One phenylalanine stands apart at this site on a metal-dependent hydrolase from Lachnospiraceae: it sits in a loop, while the rest of the site is helical. Most of its companions are hydrophobic, with a few serines, threonines and arginines among them. Our binder is an 89-residue minibinder with two helices. Every structure and outcome here is a computational estimate, and none has been measured.

Target sequence: MNYTAHVTVGAFTGIGISFAASRFHYDLSPVLVTVPAFLGAALPDIDHPKSHLGRRFRFTSKVVNKAFGHRTFTHSLLFCFGVFYLLMQWNLSIAVGAFSGILSHILLDMLTPFSKGVALLYPIKKRFGIFMS

Starting binder: QPEIIIIKEFLKEMLEFLKKIKKELKEEKKEMKKKRKEAIKEIKKKPNPKEKKKAKKKLKFIIILEDVLDLVEEHVETAMEIVEKLLAA

Predicted complex (target, then binder):
């Protein structure tokens, strides 16, 4: 999936979560969910230097790519829950937003056919996805 | 039909919620523009080149956040357009 698809789905995921939270009377800030969901949806591709985010942060992207490769650590449940854990220490709405954005990115990549899939359970190297090549 | 009425009421609630998010985003953008003006003023007050460089980095971060808020607002407006089209059908 390309950058635009990821951040669009991420933003809509954040909107949906904040609407659901409002309907069920959970005290989440809609802006603090939606903005981090938009940003979180872009974040996993930091592991690829030619991605939209990777081209803007080339040094960080090259380091992450060299250390882990593409669609490994930053596309895992460990990364997704790790980001949630760190952000929830500061603000629950931001943590929920970022988590949902990152998760939406991972799920879309798993639904992208004819790819190598993602190492969803990193550090376990097994890859997951539909119609993997 | 009762199912169509329920769906339209749900969509109306979603549209009102989206309007609320858009209003809150506009308020955050207004606050960020204030912080931008303050950051520019802070840069002019720094005599030390090292301190000016640090203050300019803060200004660049504020500008990036303004751009992010603009992009998120565009997505909220797109969601509003989709819901409005569904209500008109």
């Amino acid at each position: 999936m390309n950058y635009t698809a990821h951040v669009t789905v991420g933003a809509f995921t954040g909107i949906g979560i904040s609407f659901a939270a409002s309907r069920f009377h959970y005290d989440l800030s809609p802006v603090l969910v939606t903005v981090p969901a938009f940003l979180g949806a872009a974040l996993p591709d930091i592991d690829h230097p030619k991605s939209h985010l990777g081209r803007r942060f080339r040094f960080t992207s090259k380091v992450v790519n060299k250390a882990f490769g593409h669609r490994t650590f930053t596309h895992s449940l460990l990364f997704c829950f790790g980001v949630f854990y760190l952000l929830m220490q500061w603000n629950l709405s931001i943590a929920v937003g970022a988590f949902s954005g990152i998760l939406s990115h991972i799920l879309l990549d798993m639904l992208t056919p004819f790819s190598k899939g993602v190492a969803l359970l990193y550090p376990i190297k097994k890859r997951f996805g539909i119609f993997m090549s | 039909q009762p199912e169509i009425i329920i769906i339209k009421e749900f969509l109306k609630e979603m549209l009102e919620f989206l309007k609320k998010i858009k209003k809150e985003l506009k308020e955050e953008k207004k606050e960020m523009k204030k912080k931008r003006k303050e950051a520019i003023k802070e840069i002019k007050k720094k005599p030390n080149p090292k301190e000016k460089k640090k203050a300019k980095k803060k200004l660049k971060f504020i500008i990036i956040l303004e751009d992010v808020l603009d992009l998120v607002e565009e997505h909220v407006e797109t969601a509003m357009e989709i819901v409005e089209k569904l209500l008109a059908a």

Each step swaps binder residues in the parent sequence, meaning the best design so far. The starting binder has no reliably predicted position on the target.

## Step 1

What would you expect from E13V, F17E and L25Y, three swaps in helix 1 with no known contacts to guide you?

Result: Expect weaker binding, so the parent stays. Neither design docks convincingly, and contacts cannot explain the difference.

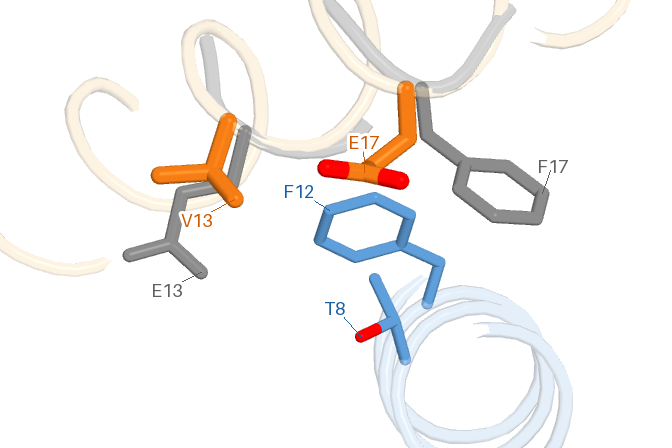
F17E and E13V near target T8 and F12, with the old binder laid onto the new pose, old side chains gray, new ones orange and target residues blue. Only one of the repeated predictions is pictured each time, with dashes for its possible hydrogen bonds; the text goes by what most predictions agree on, which may be fewer bonds.

## Step 2

Could you say whether E13K and L25E in helix 1, with A79V in helix 2, are favourable? Again, the old contacts are unknown.

Result: They are predicted to be unfavourable, and we drop them. The placement remains too uncertain to say why.

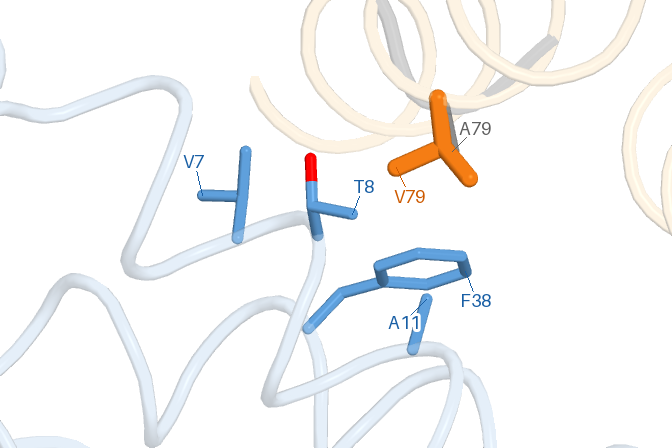
A79V with target V7, T8, A11 and F38, the old binder laid onto the new pose.

## Step 3

Do M14W, I21S, V72W and V76M, two swaps on each helix of the still unplaced binder, leave affinity intact?

Result: No, predicted affinity drops, and the parent stays. Three side chains grow, but without a dependable model we cannot blame their bulk.

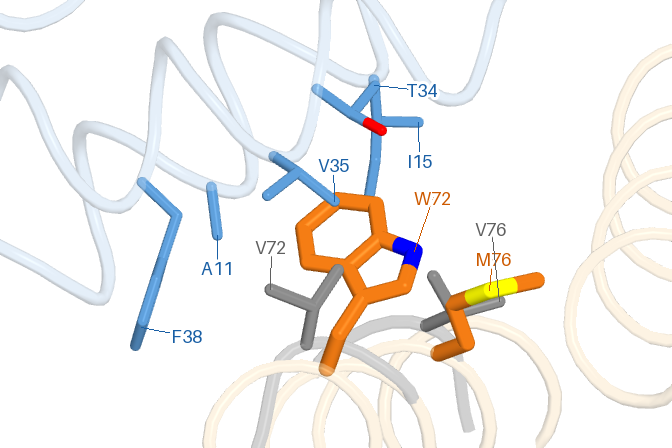
V72W and V76M with target A11, I15, T34, V35 and F38.

## Step 4

Were the binder to carry L25F and L69M, replacing a leucine of unknown contacts on each helix, how would it fare?

Result: Likely on par with the parent, which we keep. These hydrophobic exchanges leave the docking unresolved.

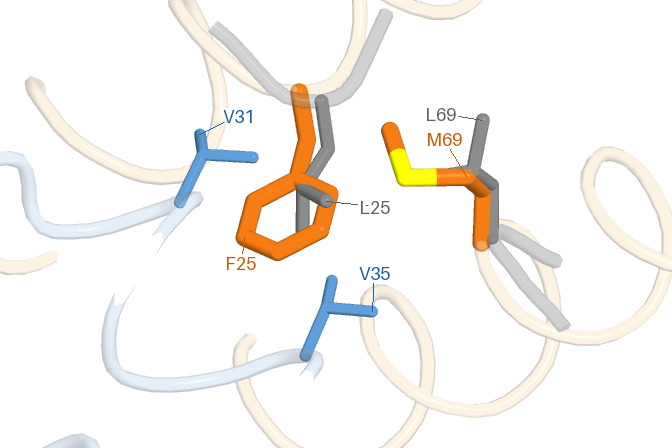
L25F and L69M with target V31 and V35.

## Step 5

What would you expect from I21H alone? The helix 1 isoleucine has no established partner.

Result: Expect stronger binding; this becomes the parent. The binder now has a credible position, with H21 resting against target P30 and V31 and hydrogen-bonding to T34. Histidine offers both a flat ring and polar nitrogens, which probably suits a hydroxyl among hydrophobic neighbours.

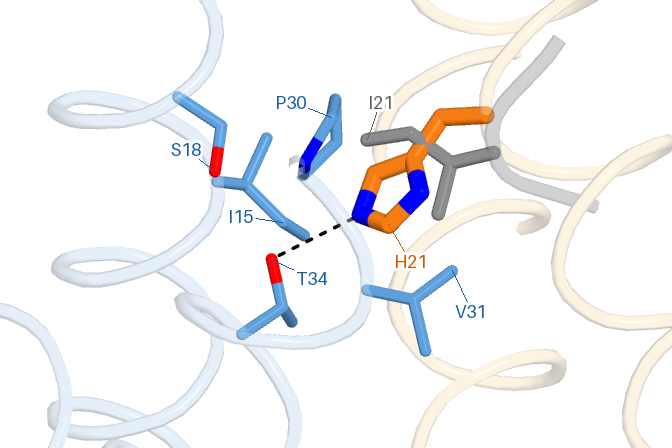
I21H with target I15, S18, P30, V31 and T34.

## Step 6

Are M14F and I64L favourable? In helix 1, M14 lies against target F19; in helix 2, I64 meets target R56.

Result: Yes, the prediction is favourable, and both carry forward. F14 reaches target I15 as well as F19, while L64 has no consistent partner. The broader ring plausibly covers more hydrophobic surface, though the pair's effects are not separated.

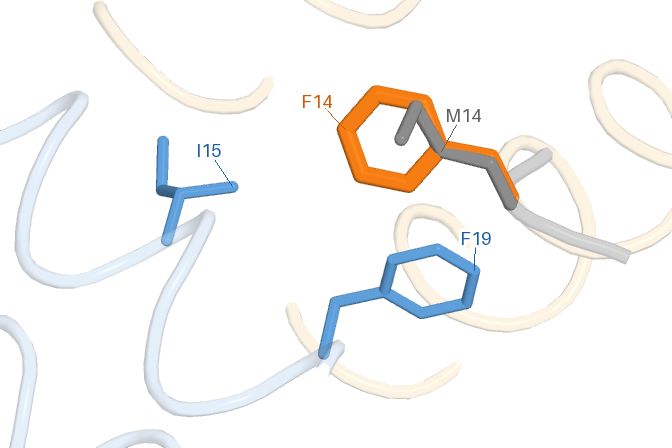
M14F with target I15 and F19.

## Step 7

Do L18K and E24F leave affinity intact? Both sit in helix 1, where L18 grazes target I15 and E24 brushes target P30 and V31.

Result: No, predicted affinity falls sharply, and we discard them. The binder loses its defined position. A charge near I15 or a bulky ring near V31 could be responsible.

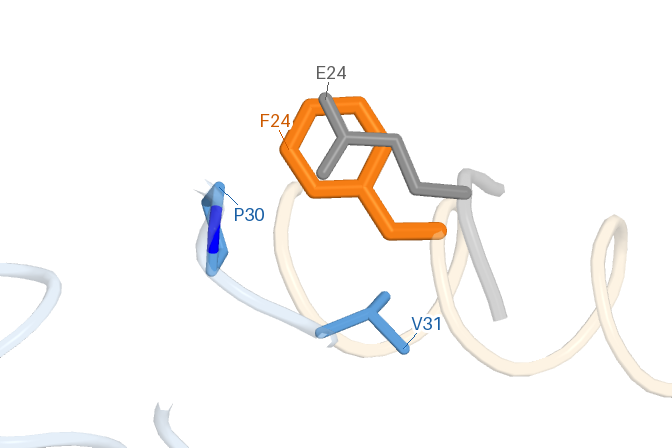
E24F with target P30 and V31.

## Step 8

How would a binder with E13L, F14Y and L25F fare? E13 touches target F19 and forms a salt bridge with R23, F14 covers target I15 and F19, and L25 meets target V31.

Result: Likely far worse than the parent, which stays. No trustworthy docking remains. Leucine cannot form the salt bridge and tyrosine brings a hydroxyl to a greasy patch, so there are several suspects.

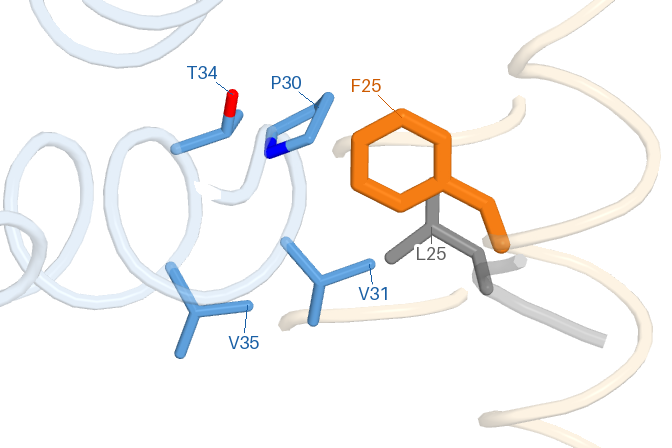
L25F with target P30, V31, T34 and V35.

## Step 9

What would you expect from K35L in helix 1 with K57F, I63L and V68T in helix 2? Only V68 has regular partners, target F38 and L39.

Result: Expect stronger binding; all four carry forward. The binder's F57 meets the target's loop phenylalanine, also numbered F57. T68 keeps valine's partners, L63 skims target R56, and L35 stays out of contact.

Elsewhere, binder F10 gains target R23 and binder L64 gains target L39 and L53, while binder H75 leaves target F38. The added hydrophobic contact may explain the gain, but no swap earns sole credit.

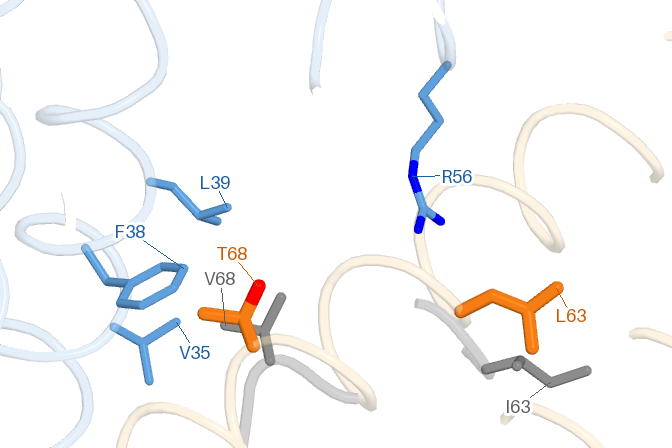
V68T and I63L with target V35, F38, L39 and R56.

## Step 10

Would L25I and L71V be favourable? L25 rests on target V31, and L71, in helix 2, on target F38.

Result: No, they are computed to be unfavourable, and are dropped. V71 still meets F38, but I25 hardly reaches V31. Binder E13 and V72 also lose close contact with target R23 and V35, respectively, so the cost may be spread across the interface.

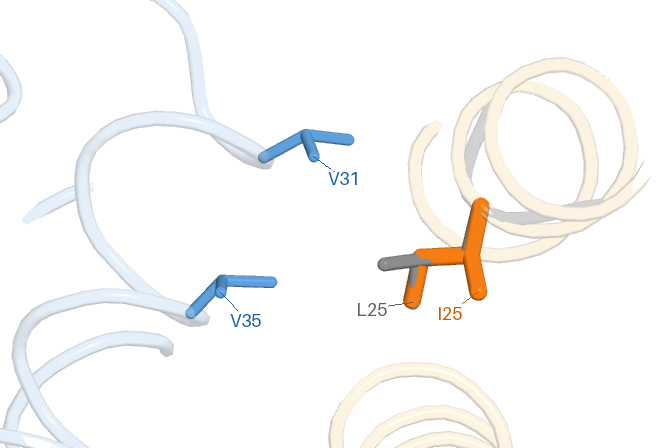
L25I with target V31 and V35.

## Step 11

Does affinity survive E24K, L25Q and L64Q? E24 skims target P30 and V31, L25 contacts V31, and L64 nestles among target L39, L53, R56 and F57.

Result: No, modelled affinity drops steeply, and the parent stays. K24 leans on V31, which Q25 only grazes. Q64 keeps L53 and hydrogen-bonds to R56, but loses L39 and F57. One hydrogen bond probably cannot repay that much lost hydrophobic contact.

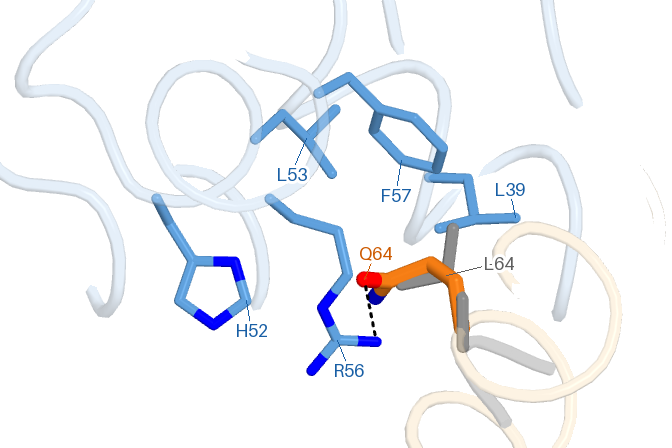
L64Q with target L39, H52, L53, R56 and F57.

## Step 12

Were the binder to carry F10L, E24P and L71A, how would it compare? F10, in helix 1, spans target F19 and R23; E24 brushes target P30 and V31; L71 meets target F38.

Result: Likely far worse, so we reject them. L10 keeps only R23, P24 skims V31, and A71 still touches F38. Binder E13 no longer lies against R23, and binder H21 loses its hydrogen bond to target T34. Proline may distort the helix near H21, and the missing ring may add to the cost.

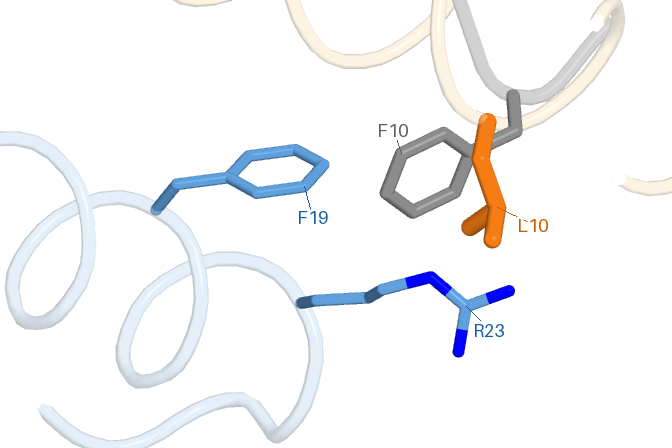
F10L with target F19 and R23.

## Step 13

What would you expect from K60D and L71N in helix 2? K60 lies against target R56 and F57 and hydrogen-bonds to the backbone of R56; L71 contacts target F38.

Result: Expect stronger binding; this is our new parent. D60 has a backbone hydrogen bond with R56, and N71 still meets F38. Binder H21 settles against target T34, and binder T68 gains target V35 as V72 loses it. A negative charge may suit the arginine's surroundings better, although no salt bridge appears and neither swap is isolated.

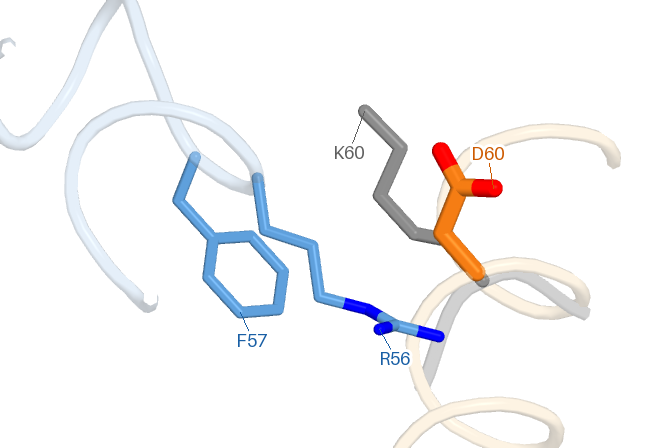
K60D with target R56 and F57.

## Step 14

Is the set F10M, F14M, T68L and A79F favourable? F10 contacts target F19 and R23, F14 target I15 and F19, and T68 target V35, F38 and L39. A79 just reaches target F12.

Result: No, it is predicted to be strongly unfavourable, and the parent stays. M10 only grazes F19, M14 loses I15, and L68 loses V35. F79 gains F12 and I15, and binder V72 and H75 regain V35 and F38. However, the two F57 rings part, and binder L64 leaves target L39 and R56. Those losses apparently outweigh the gains.

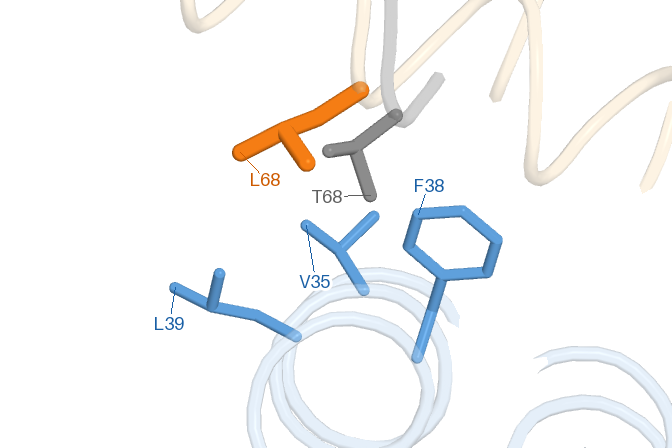
T68L with target V35, F38 and L39.

## Step 15

Do F17Y, H21N, H75L and A79H leave affinity intact? F17 contacts target S18, F19, S22 and P30, and H21 target P30, V31 and T34, hydrogen-bonding to the last. H75 meets target T8, A11 and F12, hydrogen-bonding to T8, while A79 brushes F12.

Result: No, computed affinity falls heavily, and we discard the set. The binder can no longer be placed reliably, perhaps because three well-connected rings change at once.

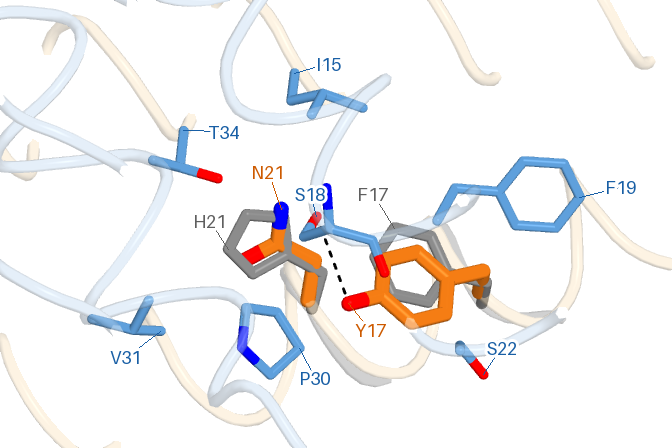
F17Y and H21N with target I15, S18, F19, S22, P30, V31 and T34.

## Step 16

How would the binder fare with only L25V, shortening the leucine that rests on target V31?

Result: Likely level with the parent, which we keep. V25 scarcely reaches V31. Binder V72 and T78 gain target V35 and F12, while H21 sits less snugly against target T34. Close contact at position 25 seems dispensable here.

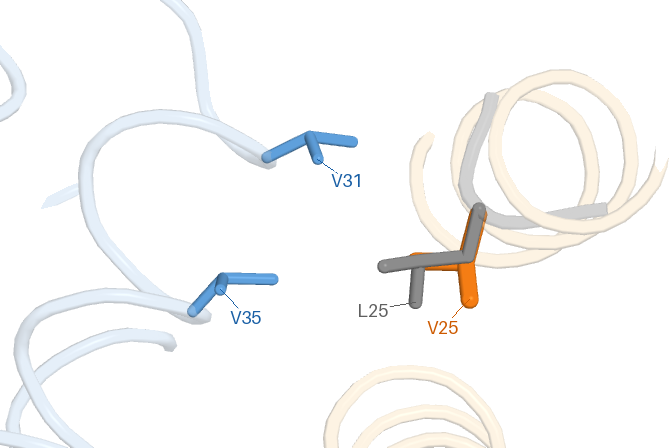
L25V with target V31 and V35.

## Step 17

What would you expect from F17R, H21F, E24W and A79W? F17 and H21 share the patch formed by target S18, F19, S22, P30, V31 and T34. E24 skims P30 and V31, and A79 skims target F12.

Result: Expect much weaker binding; the parent stays. The docking becomes uncertain. Arginine brings charge to a largely hydrophobic patch, phenylalanine cannot hydrogen-bond to T34, and the tryptophans may crowd the edges. Any of these could contribute.

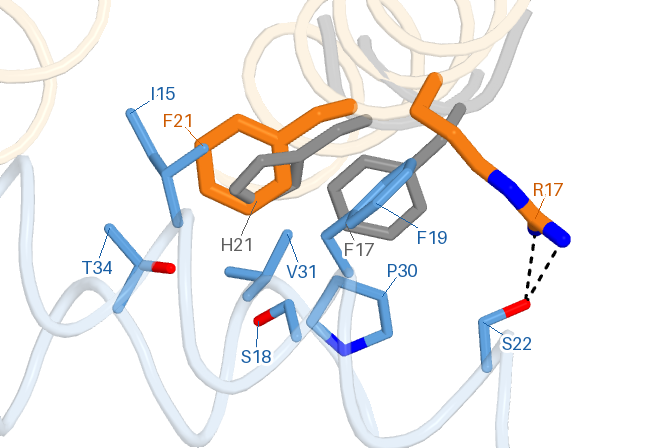
H21F and F17R with target I15, S18, F19, S22, P30, V31 and T34.

## Step 18

Are L18N, K54G and T78I favourable? L18 grazes target I15. In helix 2, K54 has no lasting partner and T78 brushes target F12.

Result: Yes, they are predicted to be favourable, and all three are kept. N18 still grazes I15 and G54 makes no regular contact, but I78 sits firmly against F12. Trading a hydroxyl for hydrocarbon beside that ring is a plausible reason, though it is not tested alone.

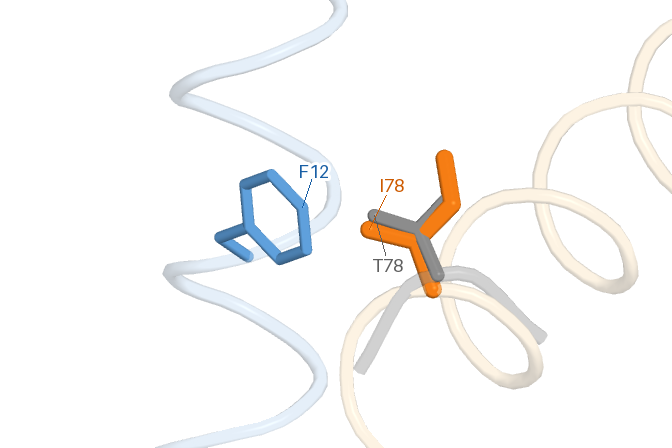
T78I with target F12.

## What this target wants

The best design combines steps 5, 6, 9, 13 and 18. It has a confidently modelled interface and is predicted to bind far better than the start.

Final binder: QPEIIIIKEFLKEFLEFNKKHKKELKEEKKEMKKLRKEAIKEIKKKPNPKEKKGAKFKLDFILLLEDTLDNVEEHVEIAMEIVEKLLAA

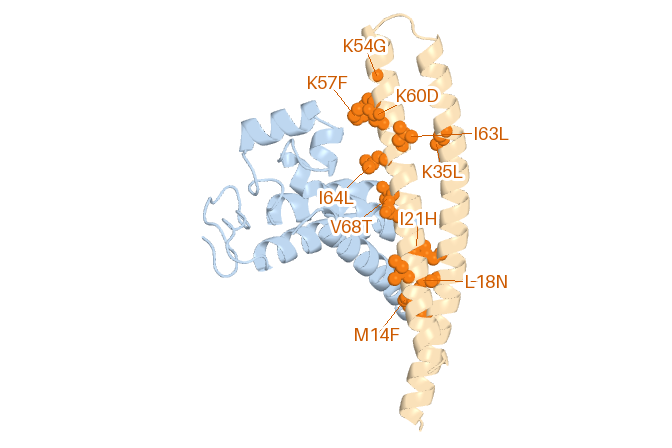
The whole final complex, with the target pale blue, the binder pale orange and side chains that differ from the start as orange spheres.

On binder helix 1, the predictions favour phenylalanines at 10, 14 and 17 around target F19, and glutamate at 13 to pair with target R23. Histidine at 21, hydrogen-bonding to target T34, has the clearest support, being the only improvement made by a single swap. Position 25 accepts leucine or valine beside target V31.

On helix 2, they favour phenylalanine at 57 against the target's loop ring, aspartate at 60 near target R56, and leucine at 64 among target L39, L53, R56 and F57. Modestly sized T68, L69, N71 and V72 cover the patch around target V35 and F38, so some polarity is tolerated there. H75, V76 and I78 cover target T8, A11, F12 and I15.

The predictions argue against replacing the rings of helix 1, removing the salt bridge, making position 64 polar, or putting proline or a large aromatic at 24. Each of these warnings comes from swaps made in groups, so no single one is established as the cause.